# Mutating a minibinder against a Sphingobacterium DUF4252 protein

The target is a DUF4252 domain-containing protein from Sphingobacterium.

Target sequence: MEKLIIAIALVFSGFTAQAQVSKVNEFINSLSKNQKEIKIFRFNSENIKDVAKLKDGDLFFDIKPMLSDSVLMNLQDLVICQIGTEQANESKSLENVIKKADLKTLYAIEQEGVLVQMLTSNIEDDVNMEDLLIDVKSYDNSRMTVMLMGKNLREFTSKGK

Starting binder sequence: MERFRFFRRYRLSKRTLDYLFDFLEPLLESWARSFPKNSGGGSSRRRSRRRERTVRRVIRRIRELRRQ

This is the structural model for those sequences.
């Protein structure tokens, strides 16, 4: 009984955000790494500095320009999941898991079958944003999902001061 | 019928919006370039270029919204 009470209290005091995003993270963990067009990269507080050492062949795209020193200092976890056009079932399954996580839509753009969504679990104080999920999909079933978890994610940029 | 749909459910400060867009634009540009370039014959190459052009139009729309 005490374990259940403690888990509930942690969820309500800030771990609610981590619980919602962790469902998406758990699904991404379940994806087969042997599939040709599914690429998953994970960085945590112990190896987040190594994200700058990624070579061009490690991802479908170059992530280094998006990871400023400010981002790296405040980011505790980064998950990148890329799903190509030949893995439509996995793309749809990930889409359904994201919907079930009941995240709040900060921003969404849809044009010509391309959908870009930016989601977070907690919007009560955008100064202290603790997670951000960026989900991009195309009409051809390709998908890229990026999950950022950390402290004060809004403080990642110095341009908006 | 081509439609642009913009949805923002919650009021965010300009500082937070600028942060999100500063992160989002390079991510989308990198994703647009990630489509396979050598994945088959001419029709596959055309589909890849169409996907890239579409994503670049989304990026242009984001930049337009940032100016507002």
């Amino acid at each position: 009984m005490e374990k259940l009470i403690i888990a509930i209290a942690l969820v309500f005091s800030g771990f609610t955000a981590q619980a919602q995003v962790s469902k998406v993270n758990e699904f991404i963990n379940s994806l087969s790494k042997n599939q040709k067009e599914i690429k998953i990269f994970r960085f945590n507080s112990e190896n987040i500095k190594d994200v700058a050492k990624l070579k061009d062949g490690d991802l479908f795209f170059d992530i280094k320009p998006m990871l400023s020193d400010s981002v790296l200092m405040n980011l505790q976890d980064l998950v990148i999941c890329q799903i190509g056009t030949e893995q439509a079932n996995e793309s749809k399954s990930l889409e359904n898991v994201i919907k079930k996580a009941d995240l709040k839509t900060l921003y969404a753009i849809e044009q010509e079958g391309v959908l870009v969504q930016m989601l977070t679990s907690n919007i009560e104080d955008d100064v202290n944003m603790e997670d951000l999920l960026i989900d991009v999909k195309s009409y051809d079933n390709s998908r890229m999902t990026v999950m950022l978890m950390g402290k004060n994610l809004r403080e990642f940029t110095s341009k908006g001061k | 019928m081509e439609r642009f749909r913009f949805f923002r459910r919650y009021r965010l400060s300009k500082r937070t919006l600028d942060y999100l867009f500063d992160f989002l634009e390079p991510l989308l540009e990198s994703w647009a370039r990630s489509f396979p370039k050598n994945s088959g014959g001419g029709s596959s190459r055309r589909r890849s270029r169409r996907r890239e052009r579409t994503v670049r139009r989304v990026i242009r729309r984001i930049r337009e919204l940032r100016r507002q």

Every structure and binding outcome described here is a computational prediction, not a measurement.

Mutant 1. F6Y, in the binder's strand, is predicted to be neutral relative to the starting design, which remains the parent. Both rings rest against target Y107, and the added hydroxyl finds no partner on the target.

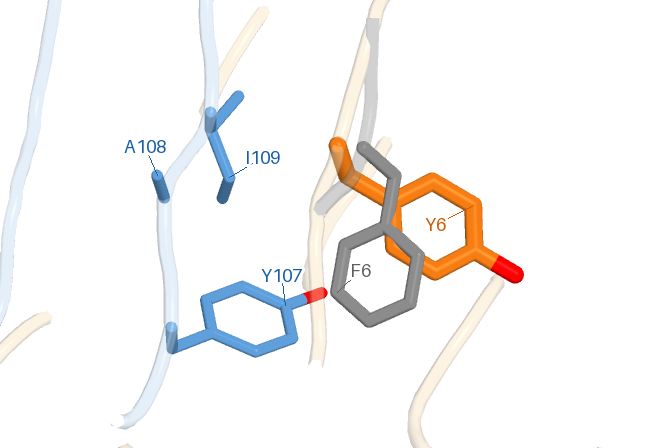
F6Y beside target Y107, A108 and I109, with the old side chain in gray, the new one in orange and target residues in blue. In every panel, a dashed line is a polar contact in that particular model; the text follows the consensus of the predictions, so the two can differ.

Mutant 2. T16Y, L24W and R51N together score level with the parent and are not kept. In the binder's first helix, Y16 leans on target R154, and W24 extends the leucine's contacts with target V116 and M118 to Y107, Q117, I134 and V136. In the second helix, N51 trades a salt bridge with target D140 for contact with Y139. Gains and losses may cancel, but the tryptophan appears to fit.

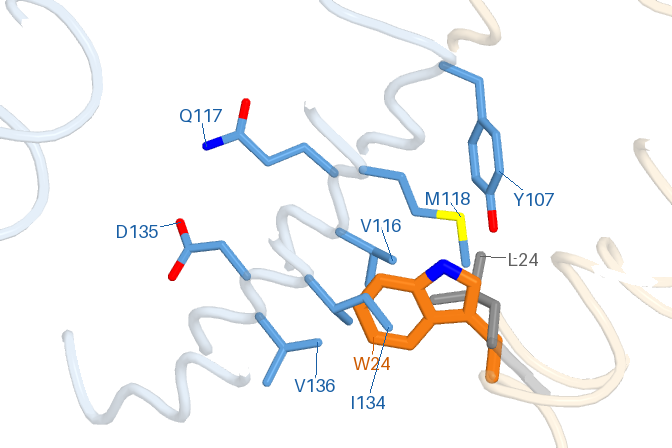
L24W among target Y107, V116, M118, I134 and V136.

Mutant 3. W31D is predicted to be deleterious, so the parent stays. The tryptophan, in the first helix, covers target V136, K137, S138, S142 and M144, whereas the mutant cannot be placed reliably. A short, charged side chain probably leaves this partly hydrophobic patch uncovered and is costly to bury.

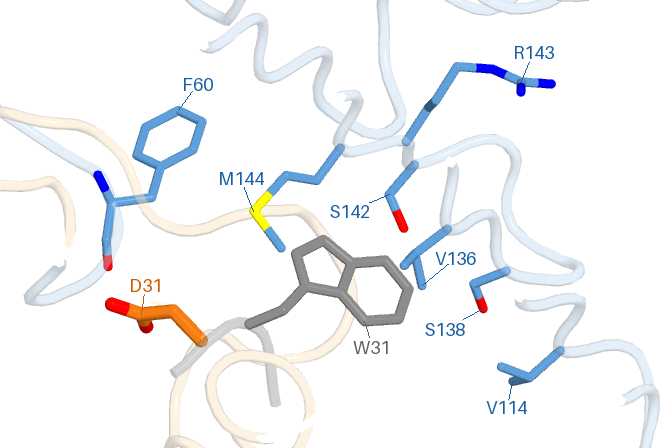
W31D laid onto the parent's pose, near target V136, S138, S142 and M144.

Mutant 4. The combination of R5I, L28A and R57E scores below the parent and is dropped. Its binding mode is uncertain. In the parent, binder R5 pairs its backbone with target E110, L28 touches target V116 and V136, and R57 forms a salt bridge with target E112. Alanine would shrink a hydrophobic contact and glutamate would face a like charge, but their effects cannot be separated.

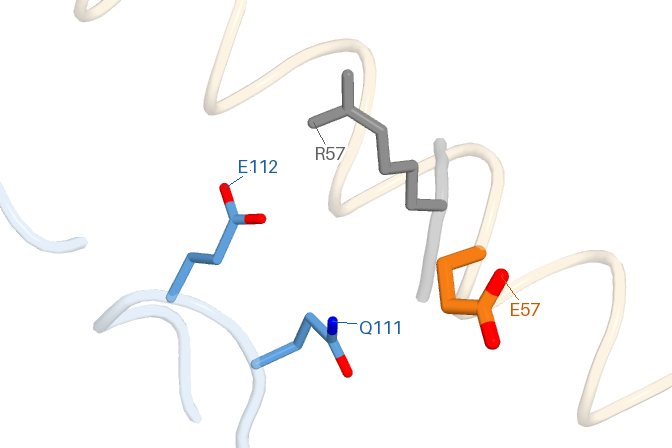
R57E near target Q111 and E112.

Mutant 5. L28Y is predicted to bind worse and is also set aside. No dependable placement emerges for the mutant. The leucine sits in the first helix against target V116 and V136, a site that may be too tight or too nonpolar for tyrosine.

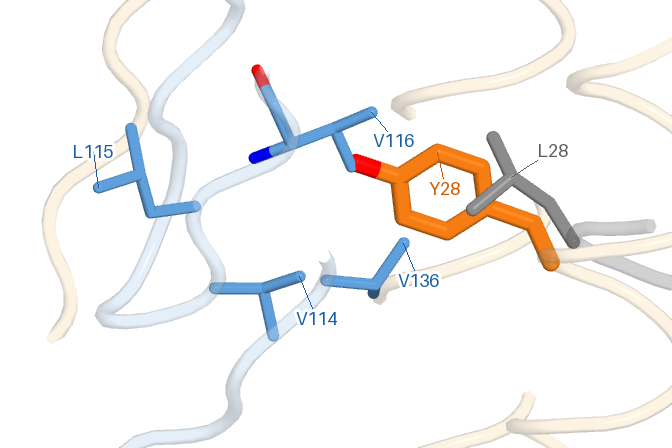
L28Y laid onto the parent's pose, near target V116 and V136.

Mutant 6. R9N brings a large predicted gain and becomes the parent. In the loop after the binder's strand, arginine only grazes target T105. Asparagine hydrogen-bonds to that residue's backbone, lies against target L106 and forms a main-chain hydrogen bond with it. This likely extends the pairing along the target's strand. Nearby, binder R8 and R11 gain contacts with target Y107 and I123, respectively, while binder Y10 leaves target T105 and I123.

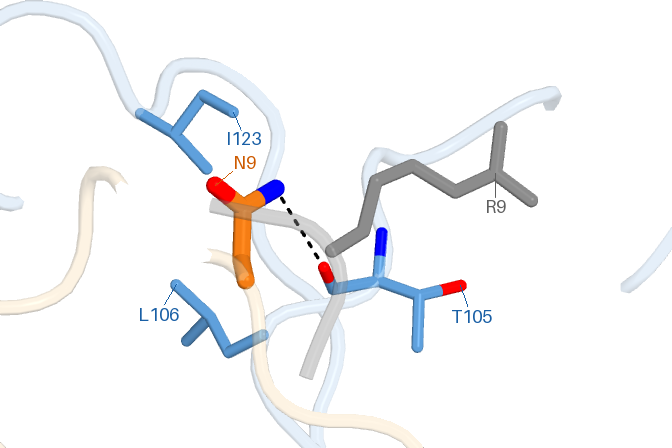
R9N with target T105, L106 and I123.

Mutant 7. L24T is predicted to be tolerated, with no advantage that would displace the parent. The first-helix leucine's contacts with target M118 and I134 give way to a hydrogen bond with target Y107, which may compensate. With the tryptophan of mutant 2, this suggests a position that accepts very different sizes.

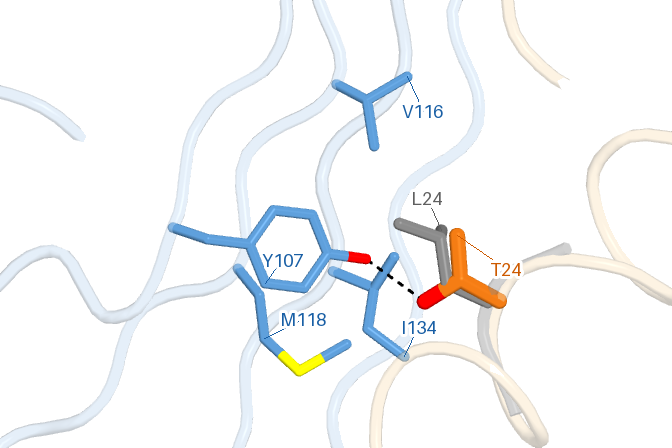
L24T among target Y107, V116, M118 and I134.

Mutant 8. S13V scores far below the parent and is discarded. The serine, in the loop before the first helix, has no lasting contact with the target, and the mutant's placement is uncertain, so contacts do not explain the loss. Serine often caps the start of a helix, and valine could disturb the binder's own shape here.

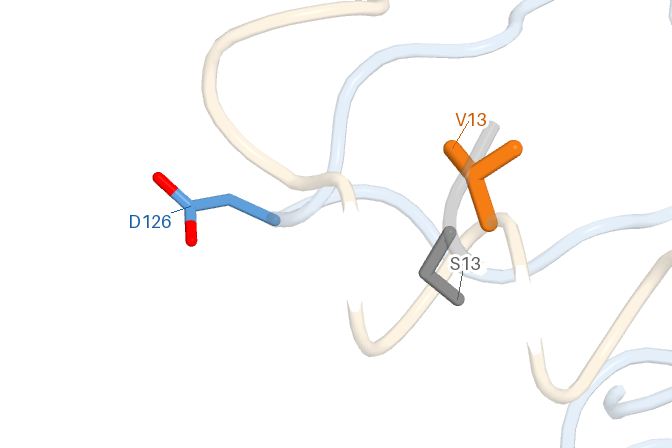
S13V near target D126.

Mutant 9. For W31I the result is a predicted loss, and the parent is unchanged. Isoleucine keeps the binder's contacts with target V136 and M144 and touches F60, but misses S138, S142 and R143. Hydrophobicity alone seems insufficient without the reach of the indole ring.

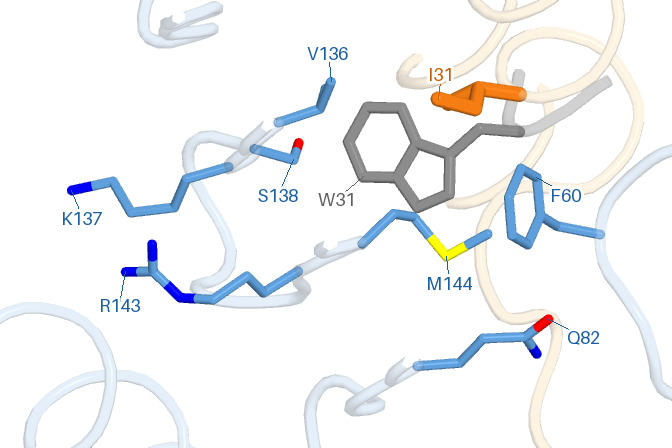
W31I among target F60, V136, S138, R143 and M144.

Mutant 10. E2T, R5N and R51K are jointly predicted to be beneficial, and this mutant becomes the parent. Near the binder's N-terminus, T2 settles against target Q111 and E112, where the glutamate had no stable contact and may have been repelled. N5 keeps the backbone pairing with target E110 but gives up the salt bridge. K51 retains the salt bridge to target D140, touches Y139, and hydrogen-bonds to Y139 through its own backbone as well as to S142. No mutation can be credited individually.

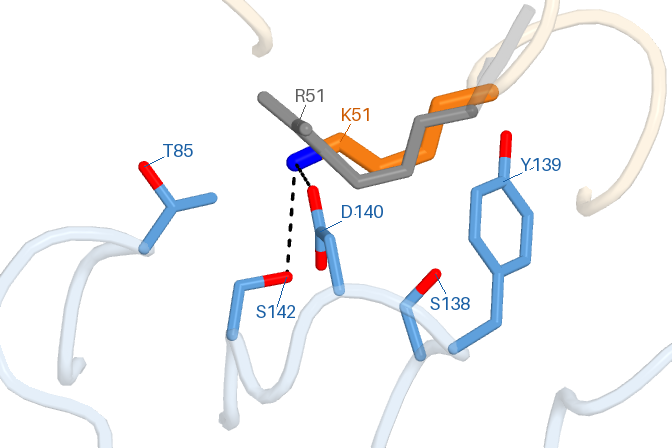
R51K with target S138, Y139, D140 and S142.

Mutant 11. R47E, R50I and V58L, all in the second helix, are predicted to be strongly damaging and are not kept. Binder positions 47 and 50 only brush target Y139, before and after. L58 still touches target V114 but exchanges Q111 for I109, and binder T2 and P26 lose target Q111 and M66, respectively. The extra bulk may nudge the helices, or the lost positive charge may matter near acidic target loops; the contacts do not settle which.

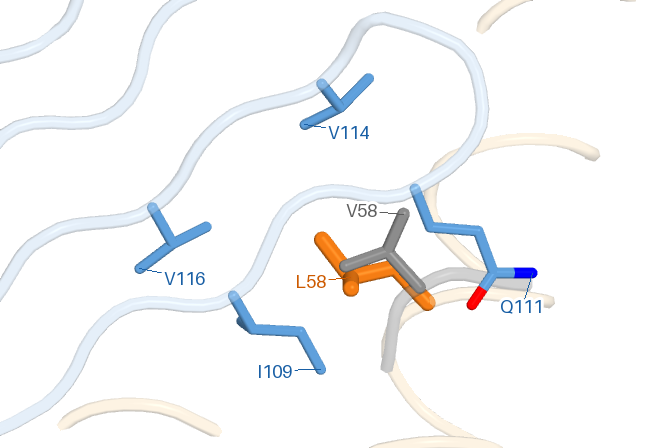
V58L among target I109, Q111, V114 and V116.

Mutant 12. With R11Y, Y19M and F21K the binder is predicted to bind worse, so the parent stands. Loop residue Y11 loses the arginine's contact with target I123. In the first helix, M19 leaves target F156 for M118, M129 and L132 while keeping T157, and K21 gives up the phenylalanine's contacts with target Y107 and M118. The binder shifts, breaking the backbone pairing of its N5 with target E110. Removing the helix's aromatic rings plausibly contributes.

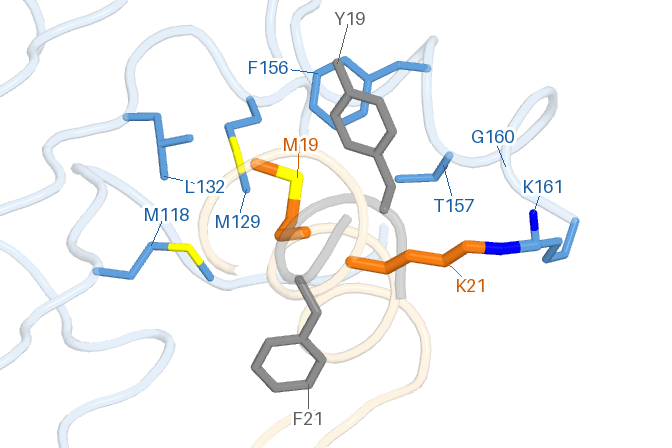
Y19M and F21K near target M118, M129, L132, F156 and T157.

Mutant 13. T16I makes no clear predicted difference and is not carried forward. Early in the first helix, threonine skims target T157, while isoleucine leans on target R154. As with the tyrosine of mutant 2, extra contact at this edge seems to add little.

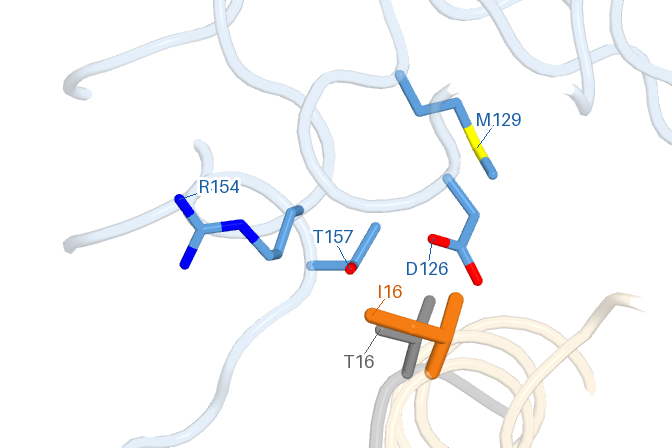
T16I near target R154 and T157.

Mutant 14. A large predicted loss follows R3N, Y19M and R50Y, leaving the parent in place. Binder position 3 stays only loosely in touch with the target. M19 keeps target T157 but again loses F156. Y50 hydrogen-bonds to target E112 and rests on Y139, yet first-helix contacts with target M66, M118 and I134 disappear. Y19M recurs from mutant 12 and replacement of R50 from mutant 11, making both suspect, though neither is tested alone.

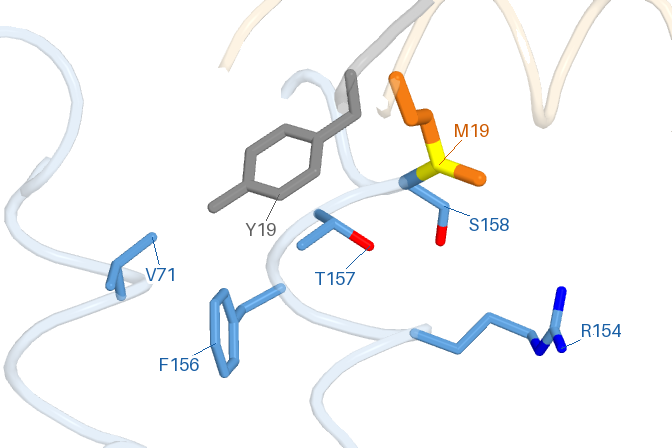
Y19M near target F156 and T157.

Mutant 15. T54I scores below the parent and is dropped. This second-helix position keeps target E112 and Y139 and adds V114, but binder K51 loses its side-on contact with target Y139, and binder W31 loses target R143. The larger, nonpolar side chain may unsettle its neighbors beside these polar target loops.

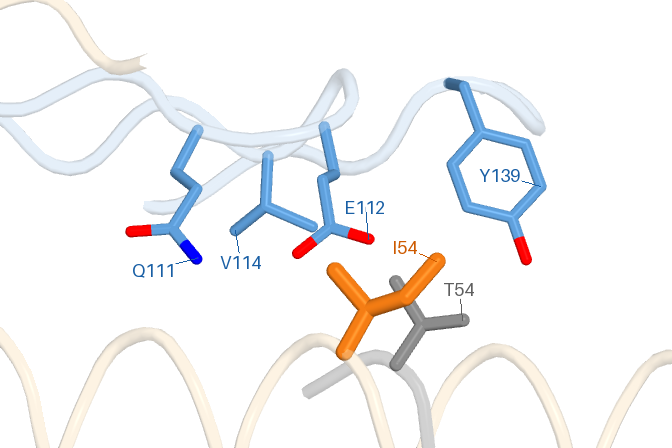
T54I among target E112, V114 and Y139.

Mutant 16. Together, F6D, L27S and R61E are predicted to be highly deleterious and are not retained. The model cannot position this mutant with confidence. In the parent, binder F6 and R61 both touch target I109, R61 hydrogen-bonds to target Q111, and binder L27 nestles among target F61, M66, I134, M144 and V146. Serine would leave that hydrophobic pocket largely empty, and the new acids suit I109 poorly, so any of the mutations could contribute.

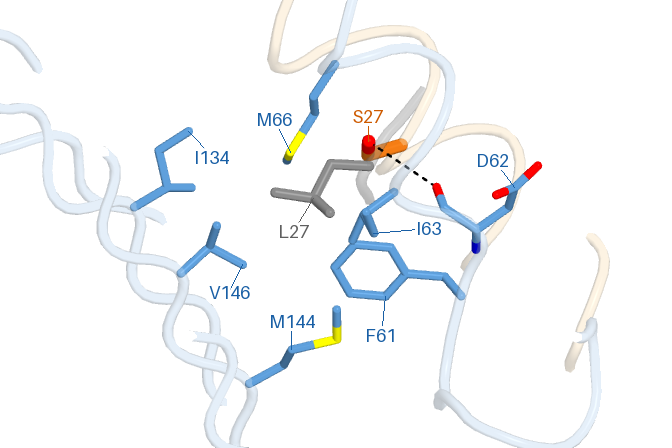
L27S among target F61, M66, I134, M144 and V146.

Mutant 17. W31Y is predicted to bind worse, and the parent is kept. Tyrosine covers much of the same target patch and hydrogen-bonds to S138 and S142, but no longer reaches F60. Binder L27 and S34 also lose target F61 and F60, respectively. The new bonds apparently cannot replace the fit of tryptophan, which outperforms aspartate and isoleucine too.

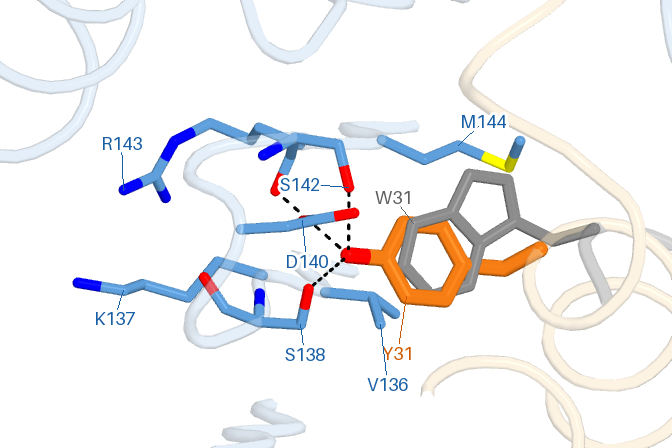
W31Y among target V136, S138, S142, R143 and M144.

The best design overall is mutant 10, which carries E2T, R5N, R9N and R51K. It has a confidently modelled interface and is predicted to bind far better than the starting design.

Final binder sequence: MTRFNFFRNYRLSKRTLDYLFDFLEPLLESWARSFPKNSGGGSSRRRSRRKERTVRRVIRRIRELRRQ

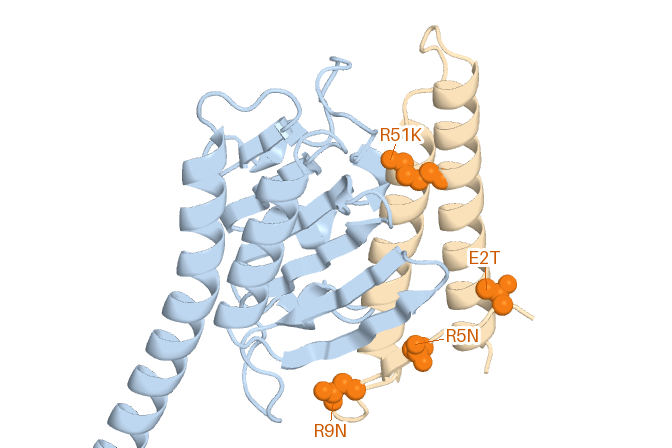
The final complex, with the target in pale blue, the binder in pale orange and side chains that differ from the start as orange spheres.

The predictions favor a binder that pairs its backbone with the target's strand, through binder positions 5, 7 and 9 against target E110, A108 and L106. Asparagine at 9 gives the clearest improvement, and the serine at 13 is best preserved.

They also favor a hydrophobic face on the first helix. Binder position 31 prefers tryptophan, spanning target F60, V136 and M144, and position 28 prefers leucine against target V116 and V136. Binder L27 in its pocket and the aromatic Y19 and F21 look worth keeping, although that evidence comes from combined mutations. Positions 16 and 24 are more permissive, and 6 accepts phenylalanine or tyrosine.

On the second helix, the favored design places binder K51 at target D140 and binder R57 at target E112, with the modestly sized T54 and V58 alongside. The predictions argue against acids near those target residues, polar replacements in the hydrophobic face and extra bulk at 28 or 54. New contacts alone are a poor guide, since several mutants add them and still lose predicted binding.